Client: What chemical problem does this site on Yersinia pestis ApaG pose for a nanobody?

Target: MIEQPRICVQVHSIYVETQSIPEEERFVFAYTVTVRNLGRSNVQLLGRYWLITNSNGRQTEVQGEGVIGEQPLILPGNEFQYTSGAVLETPLGTMEGHYEMIDHLGQAFRTVIPVFRLAIPALIH

Starting nanobody: QLQLVESGGGLVQAGGSMRLSCAASRNAKFDEAGWHRQAPGKQRELVAKILLGVTFYADSVKGRFTISRDNTKNTVYLQMNSLKVEDTAVYYCAAINFKIQTGYWGQGTQVTVSS

Structure prediction before any mutation:
């Protein structure tokens, strides 16, 4: 039986006021990503793509190997979680993208990272 | 243009200590910095990092390794104490600029722990 990869991606973000300098248009956020393997076979995370959009319309694209230097092998029923940060020029913006992954048969596939907001607390309602 | 240069690796006896250094080649601002390692036949793993002033350690090194940063020298250190043979690996320095989400890697330094 051929199993299709089933991956759940969840992201939680918070504003880091103590590291931010609004008067210099520097808004720092921490985000924690959880990548859970809901399938029956191993998968490995190989790369990432991010599209980061500030509310002024300026965008940054990122493509890189792994997640913060790791290419985790994620067993069925297990998850990989990591925390990193982002800096926006505006108090509101978004991040979205995908992970580049490989299944147990060596076949490449992408897992969507659902768009999520980065916003200072005053803008979250 | 940004380069990370590791130093301090080499051969050490089990139970010994070693300090790794990582310097940026320019006055680069980085928001996250850390150390990873890769032993022969194993995947690269996080050893320690500094993220927004907070330190994080792999369980296998807690209590033995200490990551620190010298702001005046733009340098990140990894103090490794009570070394074990299983700590043998190539150690890589990594840094991230959060604005552009770009990661930078050093070329690695070999640490070999002998019994």
């Amino acid at each position: 039986m051929i199993e299709q990869p089933r991956i759940c991606v969840q992201v939680h973000s918070i504003y880091v006021e103590t590291q931010s300098i609004p008067e210099e248009e520097r808004f720092v956020f921490a985000y924690t990503v959880t990548v859970r393997n809901l399938g029956r076979s191993n998968v490995q995370l190989l790369g990432r793509y991010w599209l980061i959009t500030n509310s002024n319309g300026r965008q940054t694209e990122v493509q890189g190997e792994g997640v913060i230097g790791e290419q985790p092998l994620i067993l069925p029923g297990n998850e990989f979680q990591y925390t990193s940060g982002a800096v926006l020029e505006t108090p509101l913006g978004t991040m979205e993208g995908h992970y580049e992954m490989i299944d147990h048969l060596g076949q490449a596939f992408r897992t969507v990272i659902p768009v999520f907001r980065l916003a200072i607390p005053a803008l979250i309602h | 243009q940004l380069q990370l240069v590791e130093s301090g690796g080499g051969l050490v006896q089990a139970g010994g200590s070693m300090r790794l250094s990582c310097a940026a080649s320019r006055n680069a601002k980085f928001d996250e910095a850390g150390w990873h390692r890769q032993a022969p036949g194993k995947q690269r793993e996080l050893v320690a990092k500094i993220l927004l002033g907070v330190t994080f350690y792999a369980d296998s090194v807690k209590g033995r390794f200490t990551i620190s940063r010298d702001n005046t020298k733009n340098t990140v250190y990894l103090q490794m104490n009570s070394l074990k043979v299983e700590d043998t690996a190539v150690y890589y320095c990594a840094a991230i600029n959060f604005k552009i989400q770009t990661g930078y890697w050093g070329q690695g330094t070999q640490v070999t722990v002998s019994s």

Consultant: Its strands and loops mix nonpolar side chains with exposed backbone and charged groups, so a binder must cover greasy patches without leaving polar atoms unpaired. All structures and binding outcomes here are predictions, with no measurements behind them. Numbering is sequential along each chain, not an antibody scheme.

Client: What does Gln101Ile do in the binder's CDR3?

Consultant: Predicted affinity decreases sharply. Gln101 lies against target Ile52 and Val62 and hydrogen-bonds to Tyr31 and the Gly85 backbone. Isoleucine has no polar tip for such bonds, which may explain why no reliable binding mode emerges.

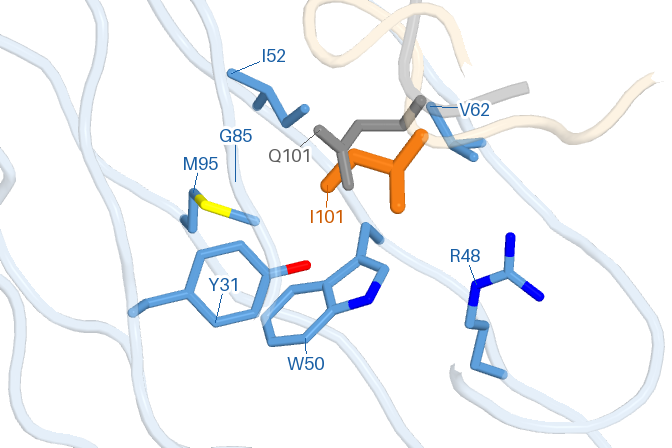
Gln101Ile, with the old side chain gray, the new one orange, and target residues including Tyr31, Ile52, Val62 and Gly85 blue. These views use one predicted model apiece and draw its polar contacts as dashes; the text follows the consensus of the predictions, so the two can differ.

Client: And Asp31Glu+Leu52Ala+Lys99Asp?

Consultant: A large predicted loss, with the placement uncertain. Asp31 pairs with target Arg26, Leu52 covers Gln19, Val28 and Ala30, and Lys99 pairs with Glu89. Charge reversal and reduced packing are plausible causes, but cannot be separated.

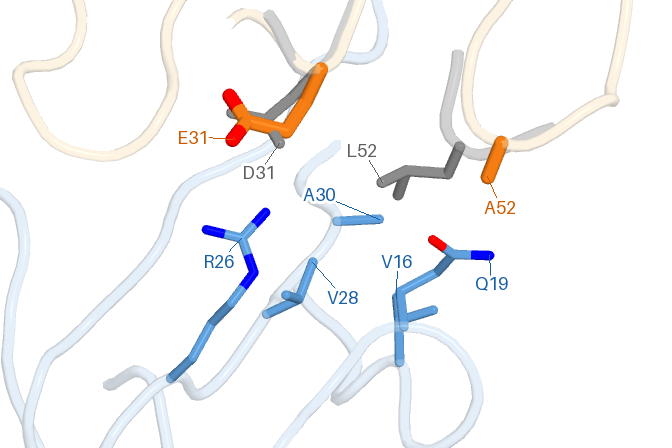
Leu52Ala and Asp31Glu laid onto the earlier pose, near target Gln19, Arg26, Val28 and Ala30.

Client: What about Phe98Ser in CDR3?

Consultant: It is predicted to destabilize the complex greatly. The ring lies across target Gly85, Ala86 and Val87, where glycine probably lets it approach the strand closely. Serine offers little to cover that surface, and the design finds no dependable fit.

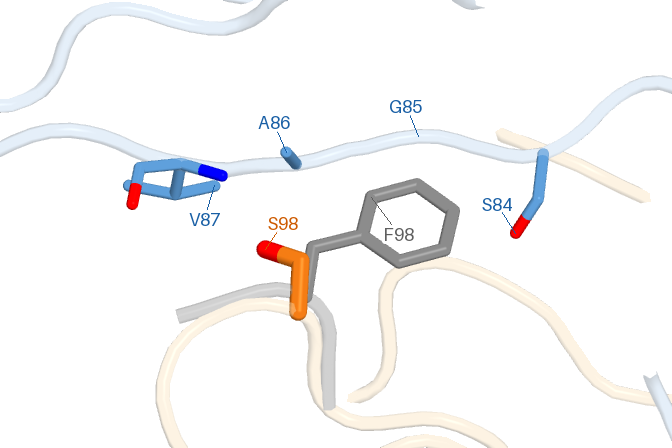
Phe98Ser laid onto the earlier pose, beside target Ser84 through Val87.

Client: How does Leu52Thr fare in CDR2?

Consultant: The predicted effect is strongly negative. Its new contacts are uncertain, but shorter, more polar threonine probably cannot replace leucine against target Val28 and Ala30.

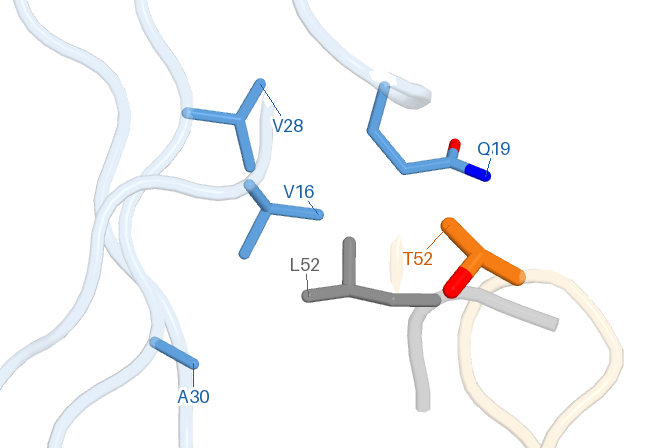
Leu52Thr laid onto the earlier pose, near target Val16, Gln19, Val28 and Ala30.

Client: And Ile96Leu in CDR3?

Consultant: Predicted affinity increases greatly, and this design becomes the incumbent. Both isomers touch target Ile68, while binder Gln101 loses its bond to Tyr31. Moving the branch away from the backbone may ease the fit, but the contacts do not explain the gain.

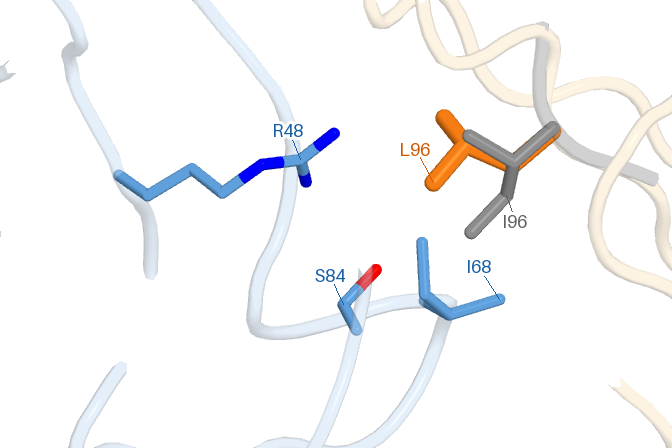
Ile96Leu with target Arg48, Ile68 and Ser84.

Client: What does Lys29Ile do in CDR1?

Consultant: It brings a predicted loss against the incumbent. Neither side chain touches the target consistently, so the cause is unclear.

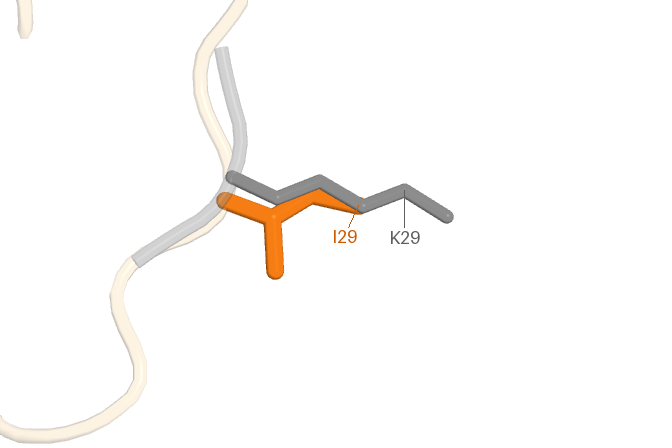
Lys29Ile, with no target residue close enough to draw.

Client: And Leu51Ile in CDR2?

Consultant: Predicted affinity is essentially unchanged, so leucine stays. Isoleucine keeps contact with target Thr83 but loses Ser84, while binder Leu52 trades Ala30 for Val16. The patch seems to tolerate this small rearrangement.

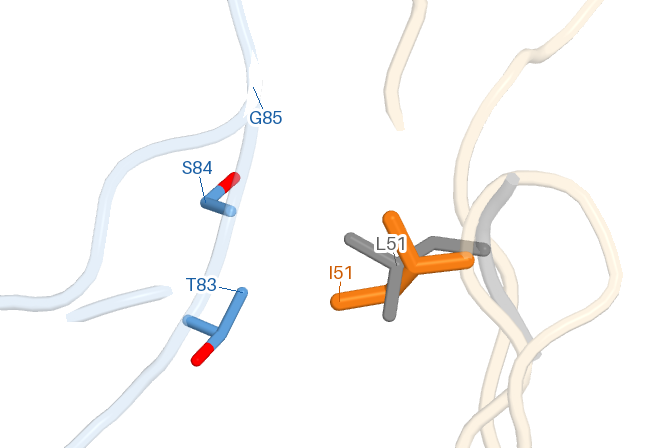
Leu51Ile with target Thr83, Ser84 and Gly85.

Client: What about Lys49Val+Leu96Trp+Gln101Leu?

Consultant: The predicted loss is large, with no clear binding mode. The replacements remove side chains that hydrogen-bond to the target backbone at Thr83 and Gly85, and add bulk beside Ile68. Any of these could contribute.

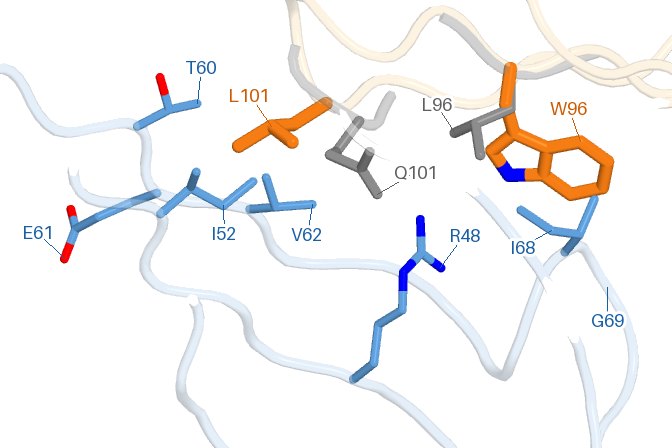
Gln101Leu and Leu96Trp laid onto the earlier pose, near target Ile52, Val62 and Ile68.

Client: How about Glu32Lys+Leu51Val+Leu52Asp?

Consultant: Together they are predicted to destabilize the complex severely, leaving its geometry unresolved. Glu32 hydrogen-bonds to target Ser84, Leu51 rests on Thr83 and Ser84, and Leu52 meets Gln19 and Ala30. Lysine cannot accept a hydrogen bond as glutamate does, and burying aspartate is probably costly.

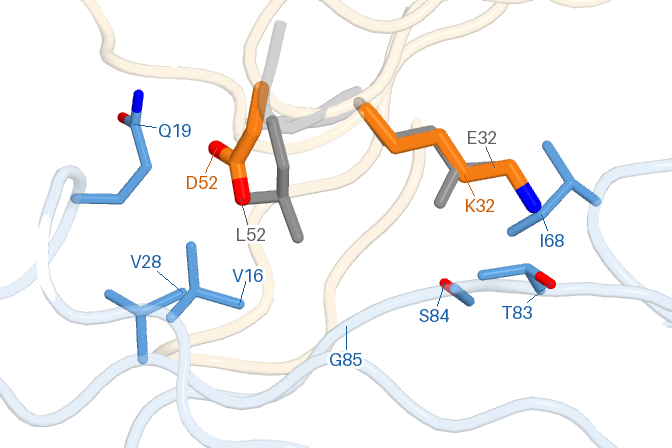
Glu32Lys and Leu52Asp laid onto the earlier pose, near target Gln19, Val28 and Ser84.

Client: And Phe56Met+Leu96Ile+Phe98Ile?

Consultant: Predicted affinity decreases steeply. The design gives up rings against target Thr83 and the Gly85 to Val87 stretch, and undoes the favorable replacement beside Ile68. Its placement is uncertain, as is each change's share of the loss.

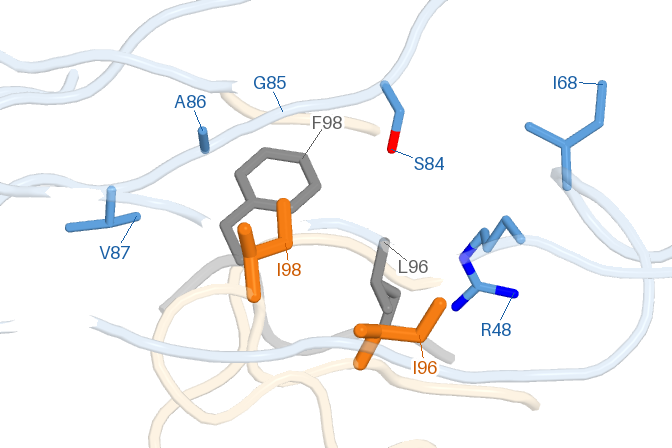
Phe98Ile and Leu96Ile with target Ile68 and Ser84 through Val87.

Client: What does Phe98Thr do?

Consultant: Its predicted effect is strongly negative, without a trustworthy fit. Like serine, threonine is probably too small and polar to cover target Gly85 through Val87.

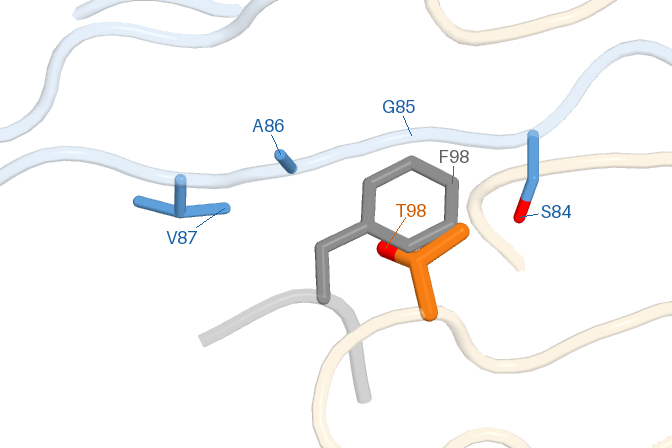
Phe98Thr with target Ser84, Gly85, Ala86 and Val87.

Client: And Phe56Tyr in CDR2?

Consultant: Predicted affinity decreases. Phenylalanine rests against target Thr83, whereas tyrosine only grazes it, and binder His36 loses its hydrogen bond to the Ile68 backbone. Accommodating the hydroxyl may shift the interface.

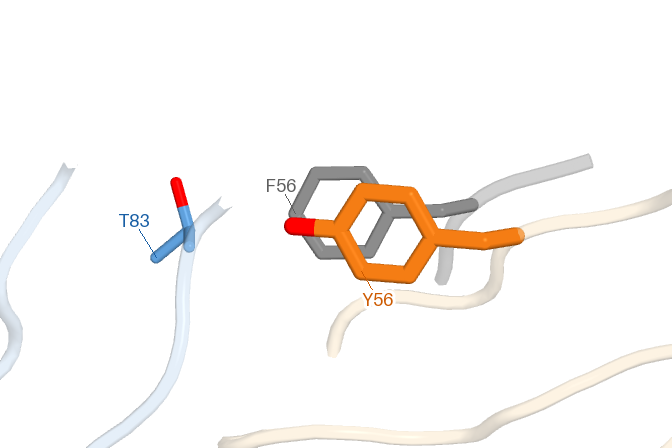
Phe56Tyr beside target Thr83.

Client: What about Phe56Tyr+Leu96Ser+Gln101Tyr?

Consultant: A large predicted loss, and the new contacts cannot be assigned. Tyr56 is already unfavorable alone, serine probably sacrifices packing against target Ile68, and Tyr101 may be too bulky beside Ile52 and Val62.

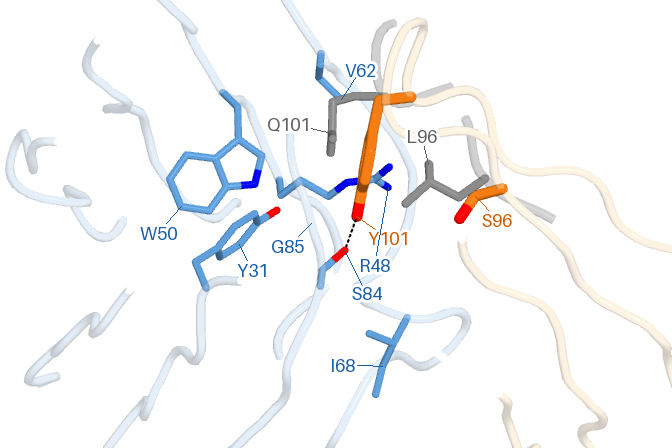
Gln101Tyr and Leu96Ser with target Tyr31, Val62, Ile68 and Gly85.

Client: And Leu51Tyr+Phe98Ile+Lys99Trp?

Consultant: This design is predicted to destabilize the complex greatly and has no convincing placement. The original residues all lie along target Thr83 to Val87. Removing one ring while adding others may spoil the match to that strand.

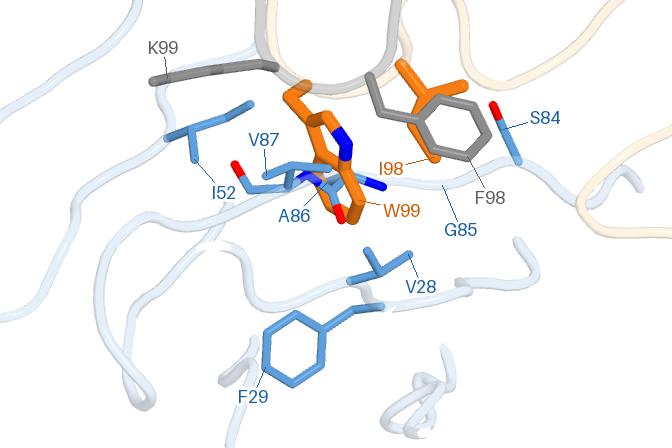
Lys99Trp and Phe98Ile laid onto the earlier pose, near target Phe29 and Ser84 through Val87.

Client: How does Ile100Thr fare in CDR3?

Consultant: It gives a large predicted gain and joins Leu96 in the incumbent. Isoleucine only brushes target Thr60 and Val62; threonine brushes Thr60, and binder Leu52 gains contact with Val28. A polar group may suit this lightly engaged position, though such small contact changes hardly explain the effect's size.

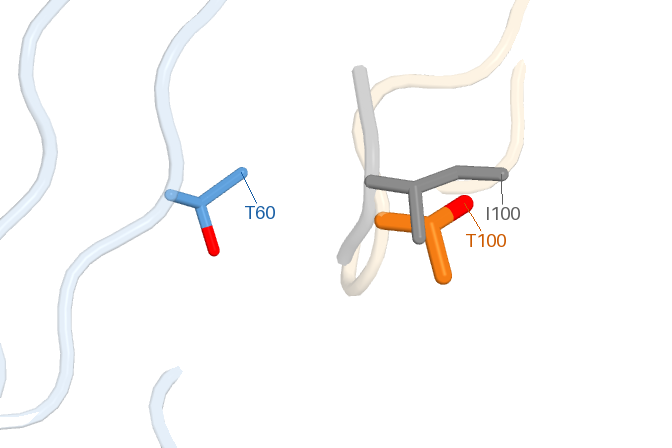
Ile100Thr beside target Thr60.

Client: What about Lys29Ile+Ala33Met+Gly103Glu?

Consultant: The predicted effect is positive, and all three are carried forward. None of the old residues touches the target steadily. Now Glu103 in CDR3 forms a salt bridge with target Arg48, Ile29 grazes Arg26, and Met33 makes no lasting contact. Binder His36 also settles against Gly69. The charge pair is an attractive explanation, especially as Lys29Ile alone is unfavorable in an earlier design, but nothing isolates it.

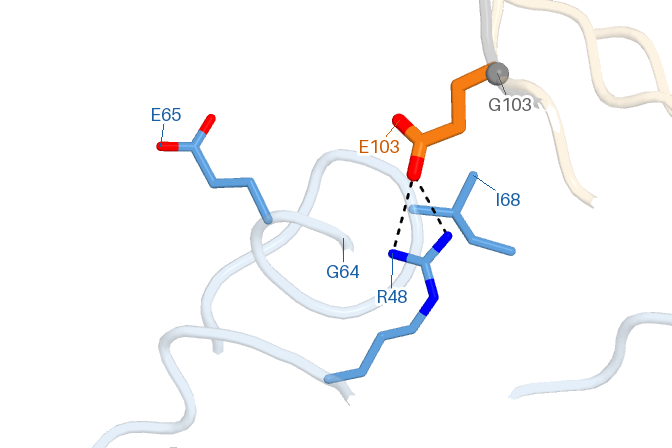
Gly103Glu with target Arg48, Gly64, Glu65 and Ile68.

Client: And Thr102Glu in CDR3?

Consultant: The predicted effect is about neutral, so the incumbent stands. Neither residue engages the target steadily, and the added charge apparently finds no partner.

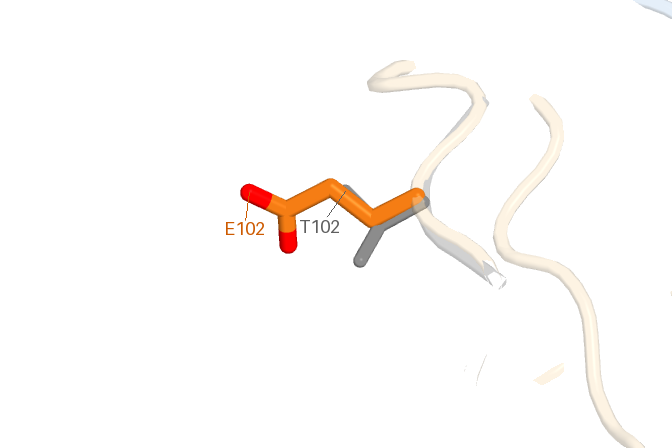
Thr102Glu, with no target residue near enough to show.

Client: Which design comes out best overall?

Consultant: The one carrying Lys29Ile+Ala33Met+Ile96Leu+Ile100Thr+Gly103Glu, with predicted affinity far above the start and a confidently modelled interface.

Its sequence: QLQLVESGGGLVQAGGSMRLSCAASRNAIFDEMGWHRQAPGKQRELVAKILLGVTFYADSVKGRFTISRDNTKNTVYLQMNSLKVEDTAVYYCAALNFKTQTEYWGQGTQVTVSS

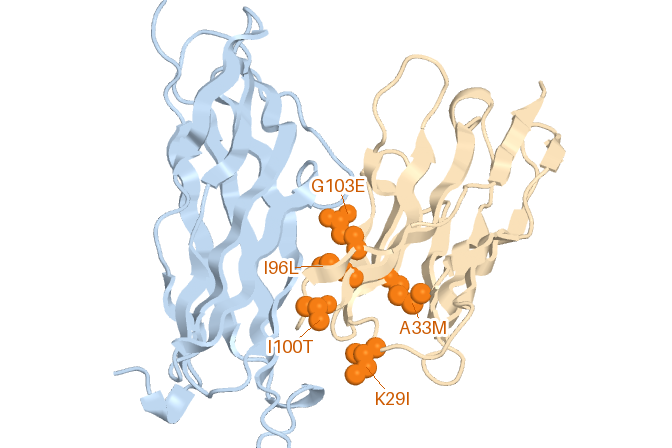
The whole final complex, with the target pale blue, the binder pale orange and side chains that differ from the start as orange spheres.

Client: So what does this target want from a binder?

Consultant: The predictions favor nonpolar cover with well-placed polar partners. Binder Phe98 supplies a flat ring over target Ser84 to Val87, and Leu52 an aliphatic side chain against Val16, Gln19, Val28 and Ala30. Gln101 combines packing against target Ile52 and Val62 with a hydrogen bond to the Gly85 backbone. Phenylalanine is preferred to tyrosine at binder position 56, leucine to isoleucine at 96, and threonine to isoleucine at 100, although the last two positions are not prominent final contacts.

Around these, binder Asp31 and Glu103 pair with target Arg26 and Arg48, while Glu32 and Lys49 hydrogen-bond to target Ser84 and the Thr83 backbone. Framework residues His36, Gln43, Arg44, Leu46 and Trp105 meet the target loop from Ile68 to Gln71. None of these surrounding residues is tested alone.

The predictions argue against small polar residues at binder positions 52 and 98, and against trading the Gln101 amide for a hydrocarbon. Charge reversals at 32 and 99 and extra bulk at the interface also merit caution, though that evidence comes mainly from combined replacements.